# Fitting a nanobody to the loops of a bacterial cupin

The site on this bacterial cupin type-2 domain-containing protein posed a problem of mixed chemistry. Built mostly from loops beside a short stretch of strand, it placed nonpolar side chains among charged residues and backbone groups. A binder for such a surface has to cover the greasy parts without leaving polar atoms cut off from both water and hydrogen-bond partners.

Target sequence: MVIDWSKLPAVPGMRPGSVRRGICADQISAVQIEVAADAEFDGKTHWHEHEQILVVVSGFCKIVIDGQTMTARQGDLVFFPSKSRHAVIGTGPEGCVYYELFAPARPDQLPGWVGSSPLRFD

Starting nanobody sequence: ELQLVESGGGLVQAGGSLTVSCAASGSTYTILFMGWSRQAPGKERELVAEIMESGYTNYADTVKGRFTISRDNAKNTLYLQMNSLKPEDTAMYYCAAFTLDFEEARNYFYWGQGTQVTVSG

Here is the predicted structure of the unmutated complex.
């Protein structure tokens, strides 16, 4: 099947100025994040046991992983090891769009979830 | 399309046991997980237990060690075995299913109508 993001319900992302759409399968899940140019970033990192891949679709984003800051641009793929302390900490003047993939799956990112979040904070 | 029907609720004395069940029927969705939530009078609905297609289970802290969730894939039926029941477990118990529809390429949540569990004493 081919995912059409425009047909999936939008919910607020982790930060003001972001929007998330998601789909969840048994072993893996994927989300699209749209980040406005004026989105706010608090720099707070989080961690989870899920392995995570971020793929930049348009624009660029600044990312921190275990204290190391990097810039990811369109076409780049960023791997987040299990339990790594990470955050998206900035974007460019036109914002960005990126995908995130998780294994195991994260149904908590979809509307209707009533359980707890797997996100941890130090 | 997917229908969930709970049964097995009732009145039970504190310290007793009860099993509730949920039969799933309907169209050809992939059920990724099923679970039980409950709502006591005047309170918000809360997750009690869930079981993934893989067999992985998760429980609310308030029921851990007392409740056991299981699924019979041949009968497409979900069970919640409730032991050592307390008056605080009194609630309407709702079955839920989280699905992936391959034709629409999206997920859906389905809920049953609920079955009442009342723990007295």
């Amino acid at each position: 099947m081919v995912i059409d993001w425009s047909k999936l319900p939008a919910v607020p992302g982790m930060r003001p100025g972001s929007v998330r759409r998601g789909i969840c399968a048994d072993q893996i899940s994927a989300v699209q994040i749209e980040v406005a140019a004026d989105a706010e970033f608090d720099g707070k990192t989080h961690w989870h046991e899920h392995e995570q891949i971020l793929v930049v679709v348009s624009g660029f984003c600044k990312i921190v992983i275990d204290g190391q800051t990097m810039t990811a641009r369109q076409g780049d793929l960023v791997f987040f090891p299990s339990k790594s302390r990470h955050a998206v900490i900035g974007t460019g003047p036109e914002g960005c769009v990126y995908y995130e993939l998780f294994a195991p799956a994260r149904p908590d990112q979809l509307p209707g979830w009533v359980g707890s979040s797997p996100l941890r904070f130090d | 399309e997917l229908q969930l029907v709970e049964s097995g609720g009732g009145l039970v004395q504190a310290g007793g046991s009860l099993t509730v069940s949920c039969a799933a029927s309907g169209s050809t969705y992939t059920i990724l997980f099923m679970g039980w939530s409950r709502q006591a009078p005047g309170k918000e609905r809360e997750l009690v237990a869930e079981i993934m297609e893989s067999g992985y289970t998760n429980y609310a802290d308030t029921v851990k060690g007392r409740f056991t969730i299981s699924r019979d894939n041949a009968k497409n039926t979900l069970y919640l075995q409730m032991n050592s029941l307390k008056p605080e477990d009194t609630a309407m118990y709702y079955c839920a299913a989280f699905t992936l529809d391959f034709e629409e390429a999206r997920n859906y949540f389905y809920w049953g109508q609920g079955t009442q569990v009342t723990v007295s004493g």

All structures and binding outcomes described here were computed, and none was measured. Residues are numbered sequentially along each chain, without an antibody numbering scheme. Each variant was made from, and compared with, the best design up to that point, called the template. All mutations were in the binder.

## CDR3 along the target's N-terminus and strand

Leu100Phe, in CDR3, was predicted to be harmful. The leucine had rested against target Met1, Ile23 and Ala25, and with phenylalanine in its place the complex could not be modelled reliably. Both side chains are hydrophobic, so the difficulty probably lay in fitting a broad, rigid ring where a smaller branched group had been.

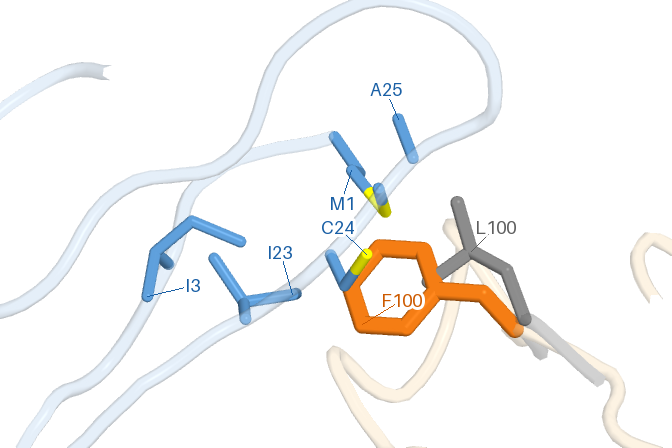
Leu100Phe laid onto the template's pose near target Met1, Ile23 and Ala25, with the old side chain gray, the new one orange and target residues blue. Each close-up shows one of several predicted models, with close polar atoms joined by dashes; only those that persist from model to model count as bonds in the text.

The CDR3 pair Phe98Leu/Asn107Phe was predicted to be very harmful. Binder Phe98 had covered target Cys24, Pro107 and Leu110, while binder Asn107 had touched Cys24 and Leu110 and hydrogen-bonded to the Cys24 backbone. No dependable binding arrangement emerged. Phenylalanine cannot replace an amide's hydrogen bond, but this variant could not separate the effects of its mutations.

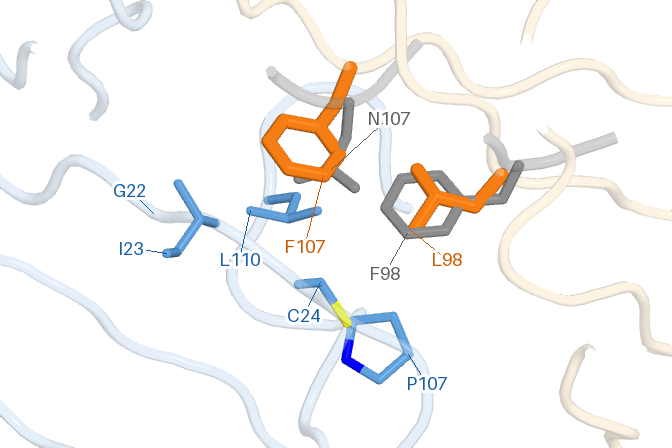
Phe98Leu/Asn107Phe beside target Cys24, Pro107 and Leu110.

For Phe33Thr/Asn107Ser, the prediction was again strongly harmful. In CDR1, Phe33 had lain against target Pro107 and Trp113, whose rings are natural partners for an aromatic side chain. Threonine offered much less surface, and serine shortened the polar side chain facing target Cys24. Either change might explain why the binder's placement became uncertain.

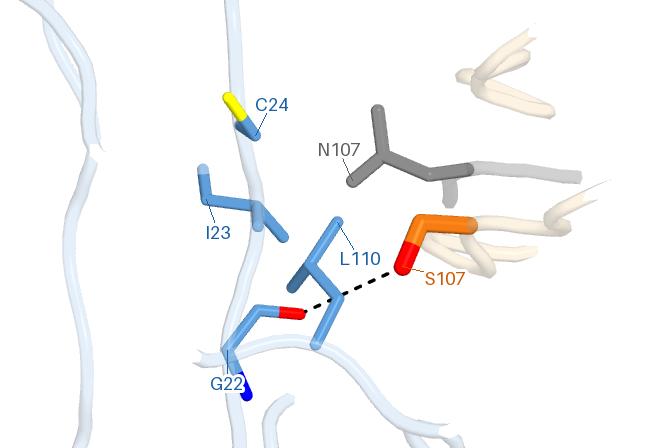
Asn107Ser, from Phe33Thr/Asn107Ser, near target Ile23, Cys24 and Leu110.

Asn107Ser alone was also predicted to be very harmful. It left no trustworthy model of the complex, showing that this mutation was sufficient to do the damage. Serine can form hydrogen bonds, but it was probably too short to reach the target's Cys24 backbone while filling the space beside Leu110 as asparagine had.

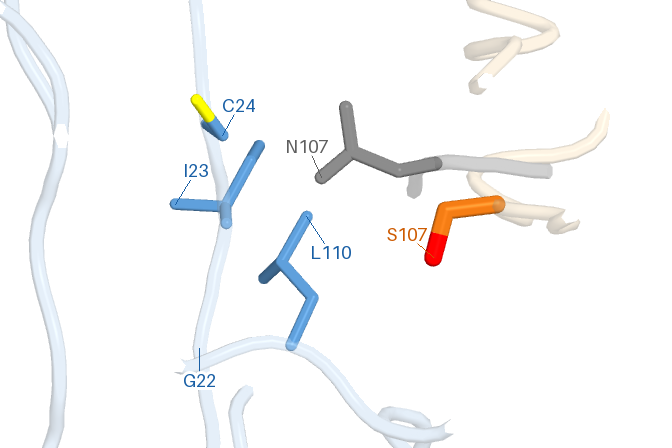
The single mutation Asn107Ser with target Gly22, Ile23, Cys24 and Leu110.

Phe102Ile/Arg106Ile, both in CDR3, came out as harmless in the prediction, ranking about level with the template, which was retained. Binder Ile102 kept the phenylalanine's contact with target Met1. At position 106, the arginine's hydrogen bond to the backbone of target Lys7 gave way to nonpolar contact with Leu8, which may have compensated for it.

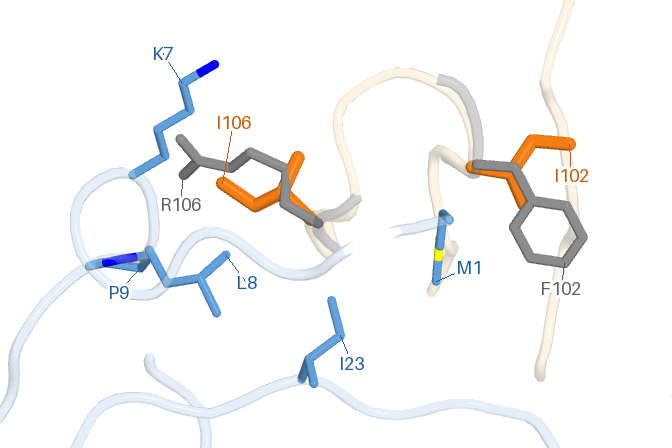
Phe102Ile/Arg106Ile alongside target Met1, Lys7 and Leu8.

Ala105Val/Asn107Ile was computed to be severely harmful. The small CDR3 residue Ala105 had touched target Met1, and the variant could not be positioned with confidence. Valine may have crowded that contact. Isoleucine is close to asparagine in size but has no polar group for the target's Cys24 backbone, an explanation consistent with the other replacements at binder position 107.

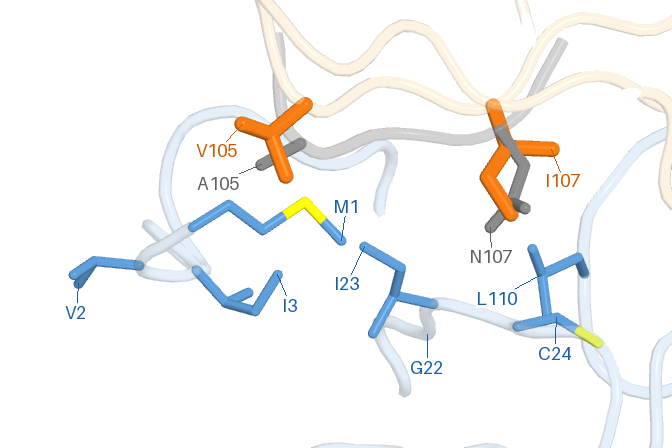
Ala105Val/Asn107Ile superimposed on the template's pose, with target Met1, Ile3, Cys24 and Leu110.

## The loops around target Asp26, Pro107 and Leu8

Leu32Val/Phe33Pro, in CDR1, was predicted to be helpful and became the template. Both positions actually gave up contact. Leu32 had met target Ala25 and Asp26, whereas valine had no consistent partner, and Pro33 only grazed target Trp113. Binder Phe98 also lost its contact with target Cys24.

Elsewhere, binder Glu50 gained a hydrogen bond to target Trp113, and the backbone of binder Glu53 gained one to Asp26, although this brought like charges close together. Smaller CDR1 side chains may have let the neighbouring CDR2 region settle against the target. Neither mutation could be credited individually.

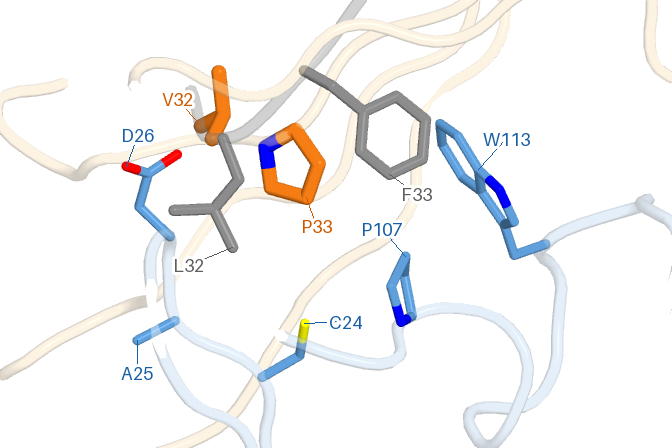
Leu32Val/Phe33Pro near target Ala25, Asp26, Pro107 and Trp113.

On this template, Phe102Met/Arg106Trp was predicted to be highly harmful. Binder Phe102 had contacted target Met1, and Arg106 had bonded to the target's Lys7 backbone while lying against Leu8. The variant gave no convincing complex. Since isoleucines had been tolerated at both positions, tryptophan's bulk was a likelier cause than loss of the arginine, though methionine could not be excluded.

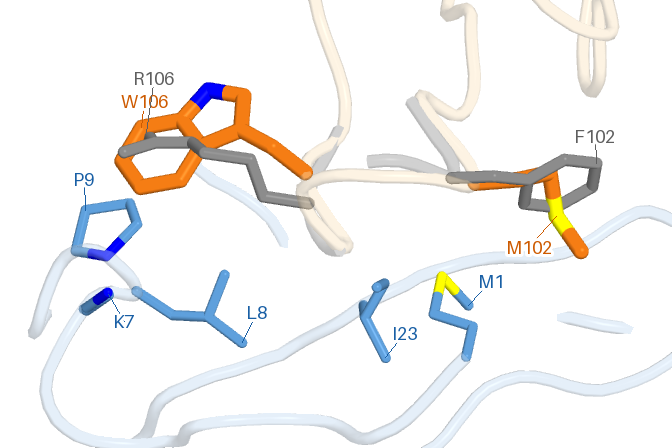
Phe102Met/Arg106Trp with target Met1, Lys7, Leu8 and Pro9.

A very harmful prediction also followed Phe98Glu/Asn107Ser. Binder Phe98 had sat among target Pro107, Leu110 and Trp113, a nonpolar setting in which burying a carboxylate should be costly. The binding geometry was left unresolved, but Asn107Ser had already produced that result alone, so glutamate's share remained unknown.

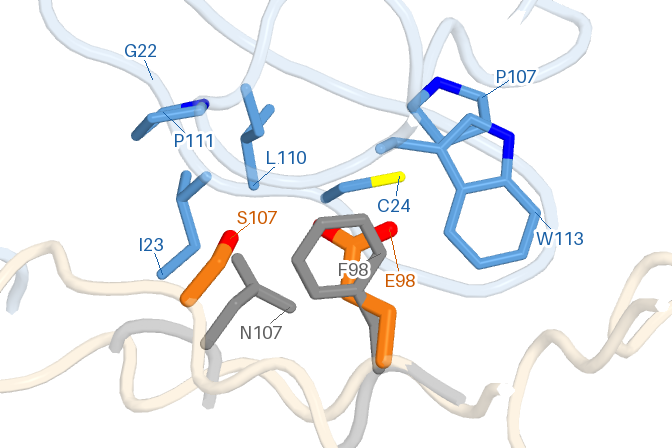
Phe98Glu/Asn107Ser laid onto the template's pose beside target Cys24, Pro107, Leu110 and Trp113.

Pro33Tyr/Glu53Arg was predicted to be very helpful, and both mutations were carried forward. Where proline had scarcely reached the target, Tyr33 pressed against Pro107 and Trp113 and hydrogen-bonded to the tryptophan. In CDR2, Arg53 replaced the like-charge pairing with target Asp26 by a salt bridge.

Neighbouring binder Ser54 exchanged a hydrogen bond from its own backbone for one to the backbone of target Asp26, and it gained contact with Gln27. Aromatic packing and complementary charge were both plausible sources of the gain, but they were not tested separately.

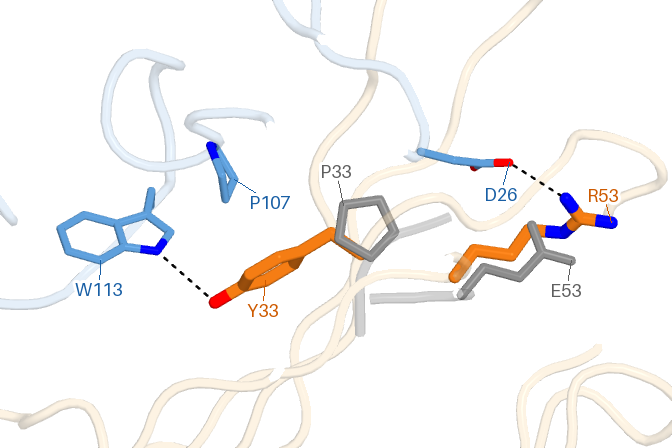
Pro33Tyr/Glu53Arg with target Asp26, Pro107 and Trp113.

Tyr29Gly, in CDR1, was predicted to be harmless but no better, so the template stayed. Neither residue made lasting contact with the target, which probably explains why removing an entire aromatic side chain mattered so little.

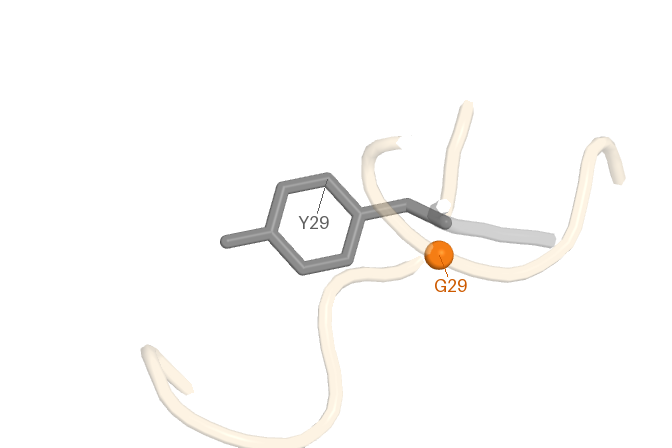
Tyr29Gly, with no target residue near enough to be drawn.

## The target's Leu110 to Ser116 loop

Phe109Tyr added only a hydroxyl to CDR3, yet was predicted to be very harmful. The ring's contact moved from target Gly112 to Trp113 and Val114. Binder Tyr33 lost contact with target Pro107, and both Tyr33 and Glu50 lost their hydrogen bonds to Trp113, while binder Glu50 and Asn58 formed new ones with target Ser116. Accommodating the hydroxyl seems to have shifted the binder along this loop, at a cost the new bonds did not repay.

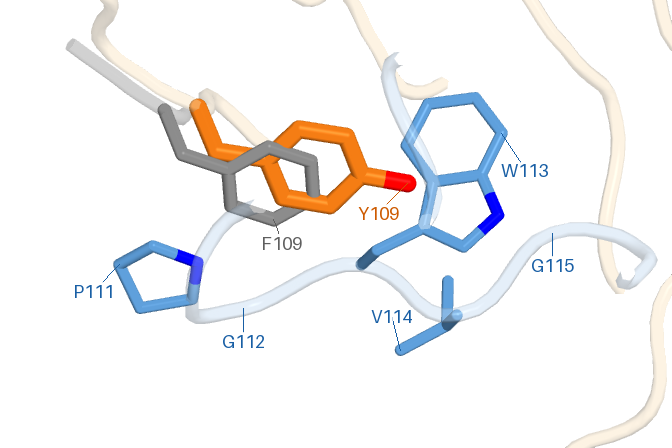
Phe109Tyr beside target Gly112, Trp113 and Val114.

Glu104Gly/Phe109Trp was likewise computed to be strongly harmful. Binder Glu104 had no regular partner, Phe109 had lain against target Gly112, and no reliable complex was obtained. A ring resting on glycine sits close to the backbone and may have little room to grow, as the tyrosine variant also suggested. The new glycine could additionally have loosened CDR3.

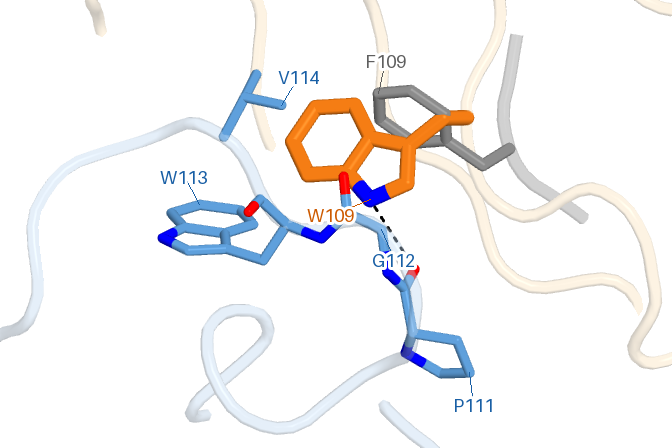
Phe109Trp near target Pro111, Gly112, Trp113 and Val114.

The prediction for Met52Phe/Phe98Trp was very harmful as well. In CDR2, Met52 had spanned target Asp26 and Pro107, whereas phenylalanine met Pro107 and Trp113. Binder Trp98 kept target Leu110 and Trp113 but lost Pro107. Hydrogen bonds to target Trp113 and the Asp26 backbone disappeared, and binder Glu50 again bonded to target Ser116. The resemblance to Phe109Tyr suggested that extra bulk at one or both positions had displaced the binder.

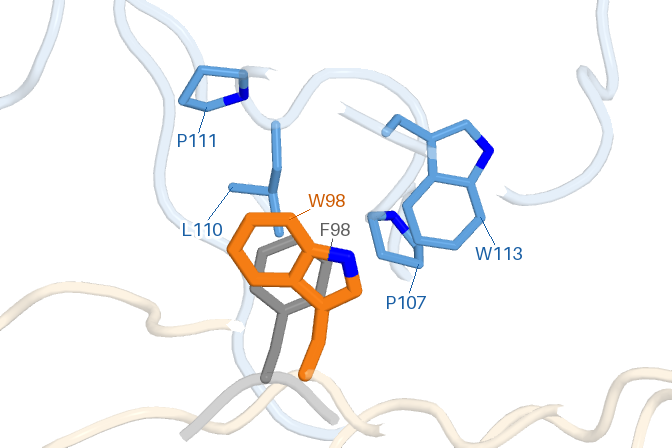
Phe98Trp among target Pro107, Leu110 and Trp113.

Phe98Leu by itself was predicted to be helpful and entered the template. Leucine kept the contacts with target Pro107 and Leu110 and traded Trp113 for Cys24. Binder Arg45, Arg106 and Phe109 gained contact with target Val114, Pro9 and Pro107, respectively. The smaller side chain probably allowed a closer overall fit, even though binder Ala105 left target Ile3 and binder Tyr33 and Glu50 lost their hydrogen bonds to Trp113.

Those bonds therefore appeared dispensable, and their loss alone was unlikely to explain the preceding harmful results. This outcome also pointed to Asn107Phe as the problem in Phe98Leu/Asn107Phe, although that variant had a different template.

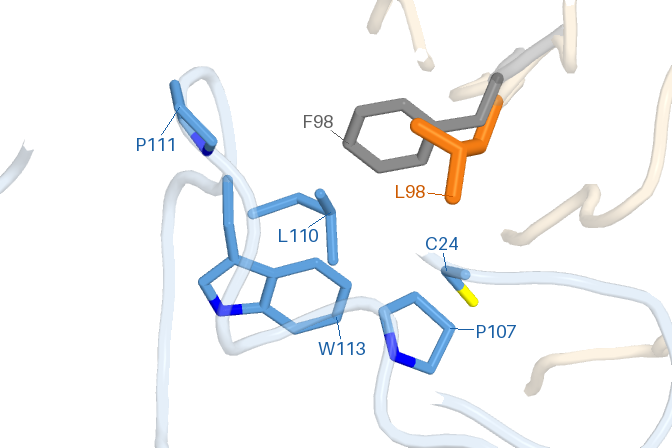
Phe98Leu with target Cys24, Pro107, Leu110 and Trp113.

## The surfaces at target Met1 and Gln27

Ala105Pro was predicted to be harmless, with no clear advantage, and was not kept. Proline preserved the contact with target Met1 and added one with Ile3. The contacts did not explain why this extra packing brought no gain.

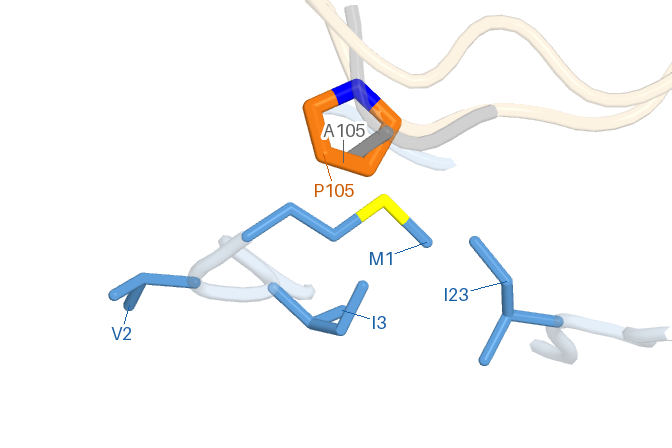
Ala105Pro next to target Met1, Val2 and Ile3.

Ser54Asn/Asp101Phe was predicted to be severely harmful. Binder Ser54 had fitted against target Asp26 and Gln27 and bonded to the Asp26 backbone, while Asp101 in CDR3 had only brushed target Met1. The variant had no well-defined placement. Asparagine may have been too long for the serine's bond, or phenylalanine may have disturbed CDR3.

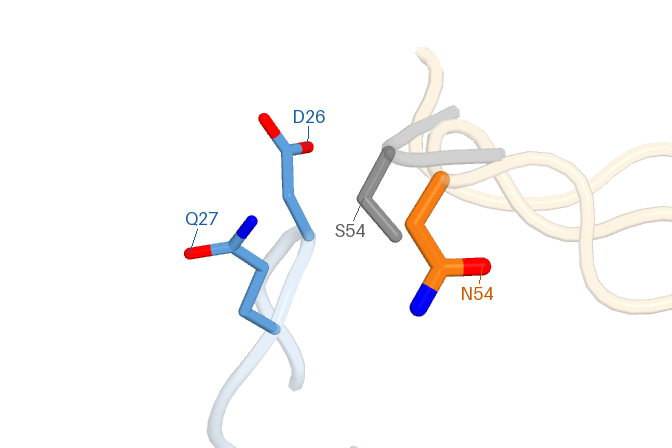
Ser54Asn beside target Asp26 and Gln27.

## The interface as a whole

The best design overall carried Leu32Val/Phe33Tyr/Glu53Arg/Phe98Leu. It ranked far above the starting nanobody in the predictions, and its interface was modelled with confidence.

Final sequence: ELQLVESGGGLVQAGGSLTVSCAASGSTYTIVYMGWSRQAPGKERELVAEIMRSGYTNYADTVKGRFTISRDNAKNTLYLQMNSLKPEDTAMYYCAALTLDFEEARNYFYWGQGTQVTVSG

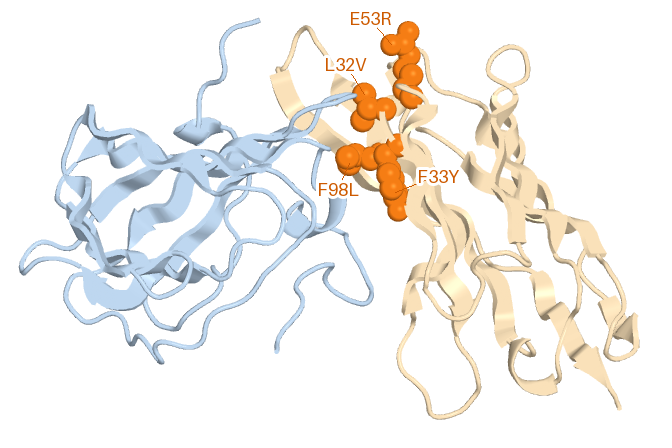
The whole final complex, with the target pale blue, the binder pale orange and the side chains that differ from the start as orange spheres.

The predictions favored a compact hydrophobic centre around a precisely placed polar group. Binder Leu98 covered target Cys24, Pro107 and Leu110, and binder Leu100 covered Met1, Ile23 and Ala25. Leucine ranked above phenylalanine at both positions. Binder Asn107 supplied the amide for the target's Cys24 backbone, and every variant that replaced it fared far worse.

Around that centre, the predictions favored an aromatic residue at binder position 33 against target Pro107 and Trp113, and phenylalanine at 109 against the Gly112 loop, with framework Arg45 and Trp111 meeting target Val114. At target Asp26, the preferred design offered a positive charge from position 53 and a small hydrogen-bonding serine from 54, with a compact valine nearby at 32.

Binder positions 29, 102, 105 and 106 accepted some substitutions without predicted benefit. The changes to avoid, on this computed evidence, were replacing Asn107 and enlarging the side chains at 100 or 109, even by a hydroxyl at the latter. Paired mutations also cautioned against an acid at 53 and extra bulk at 52, 98 or 106.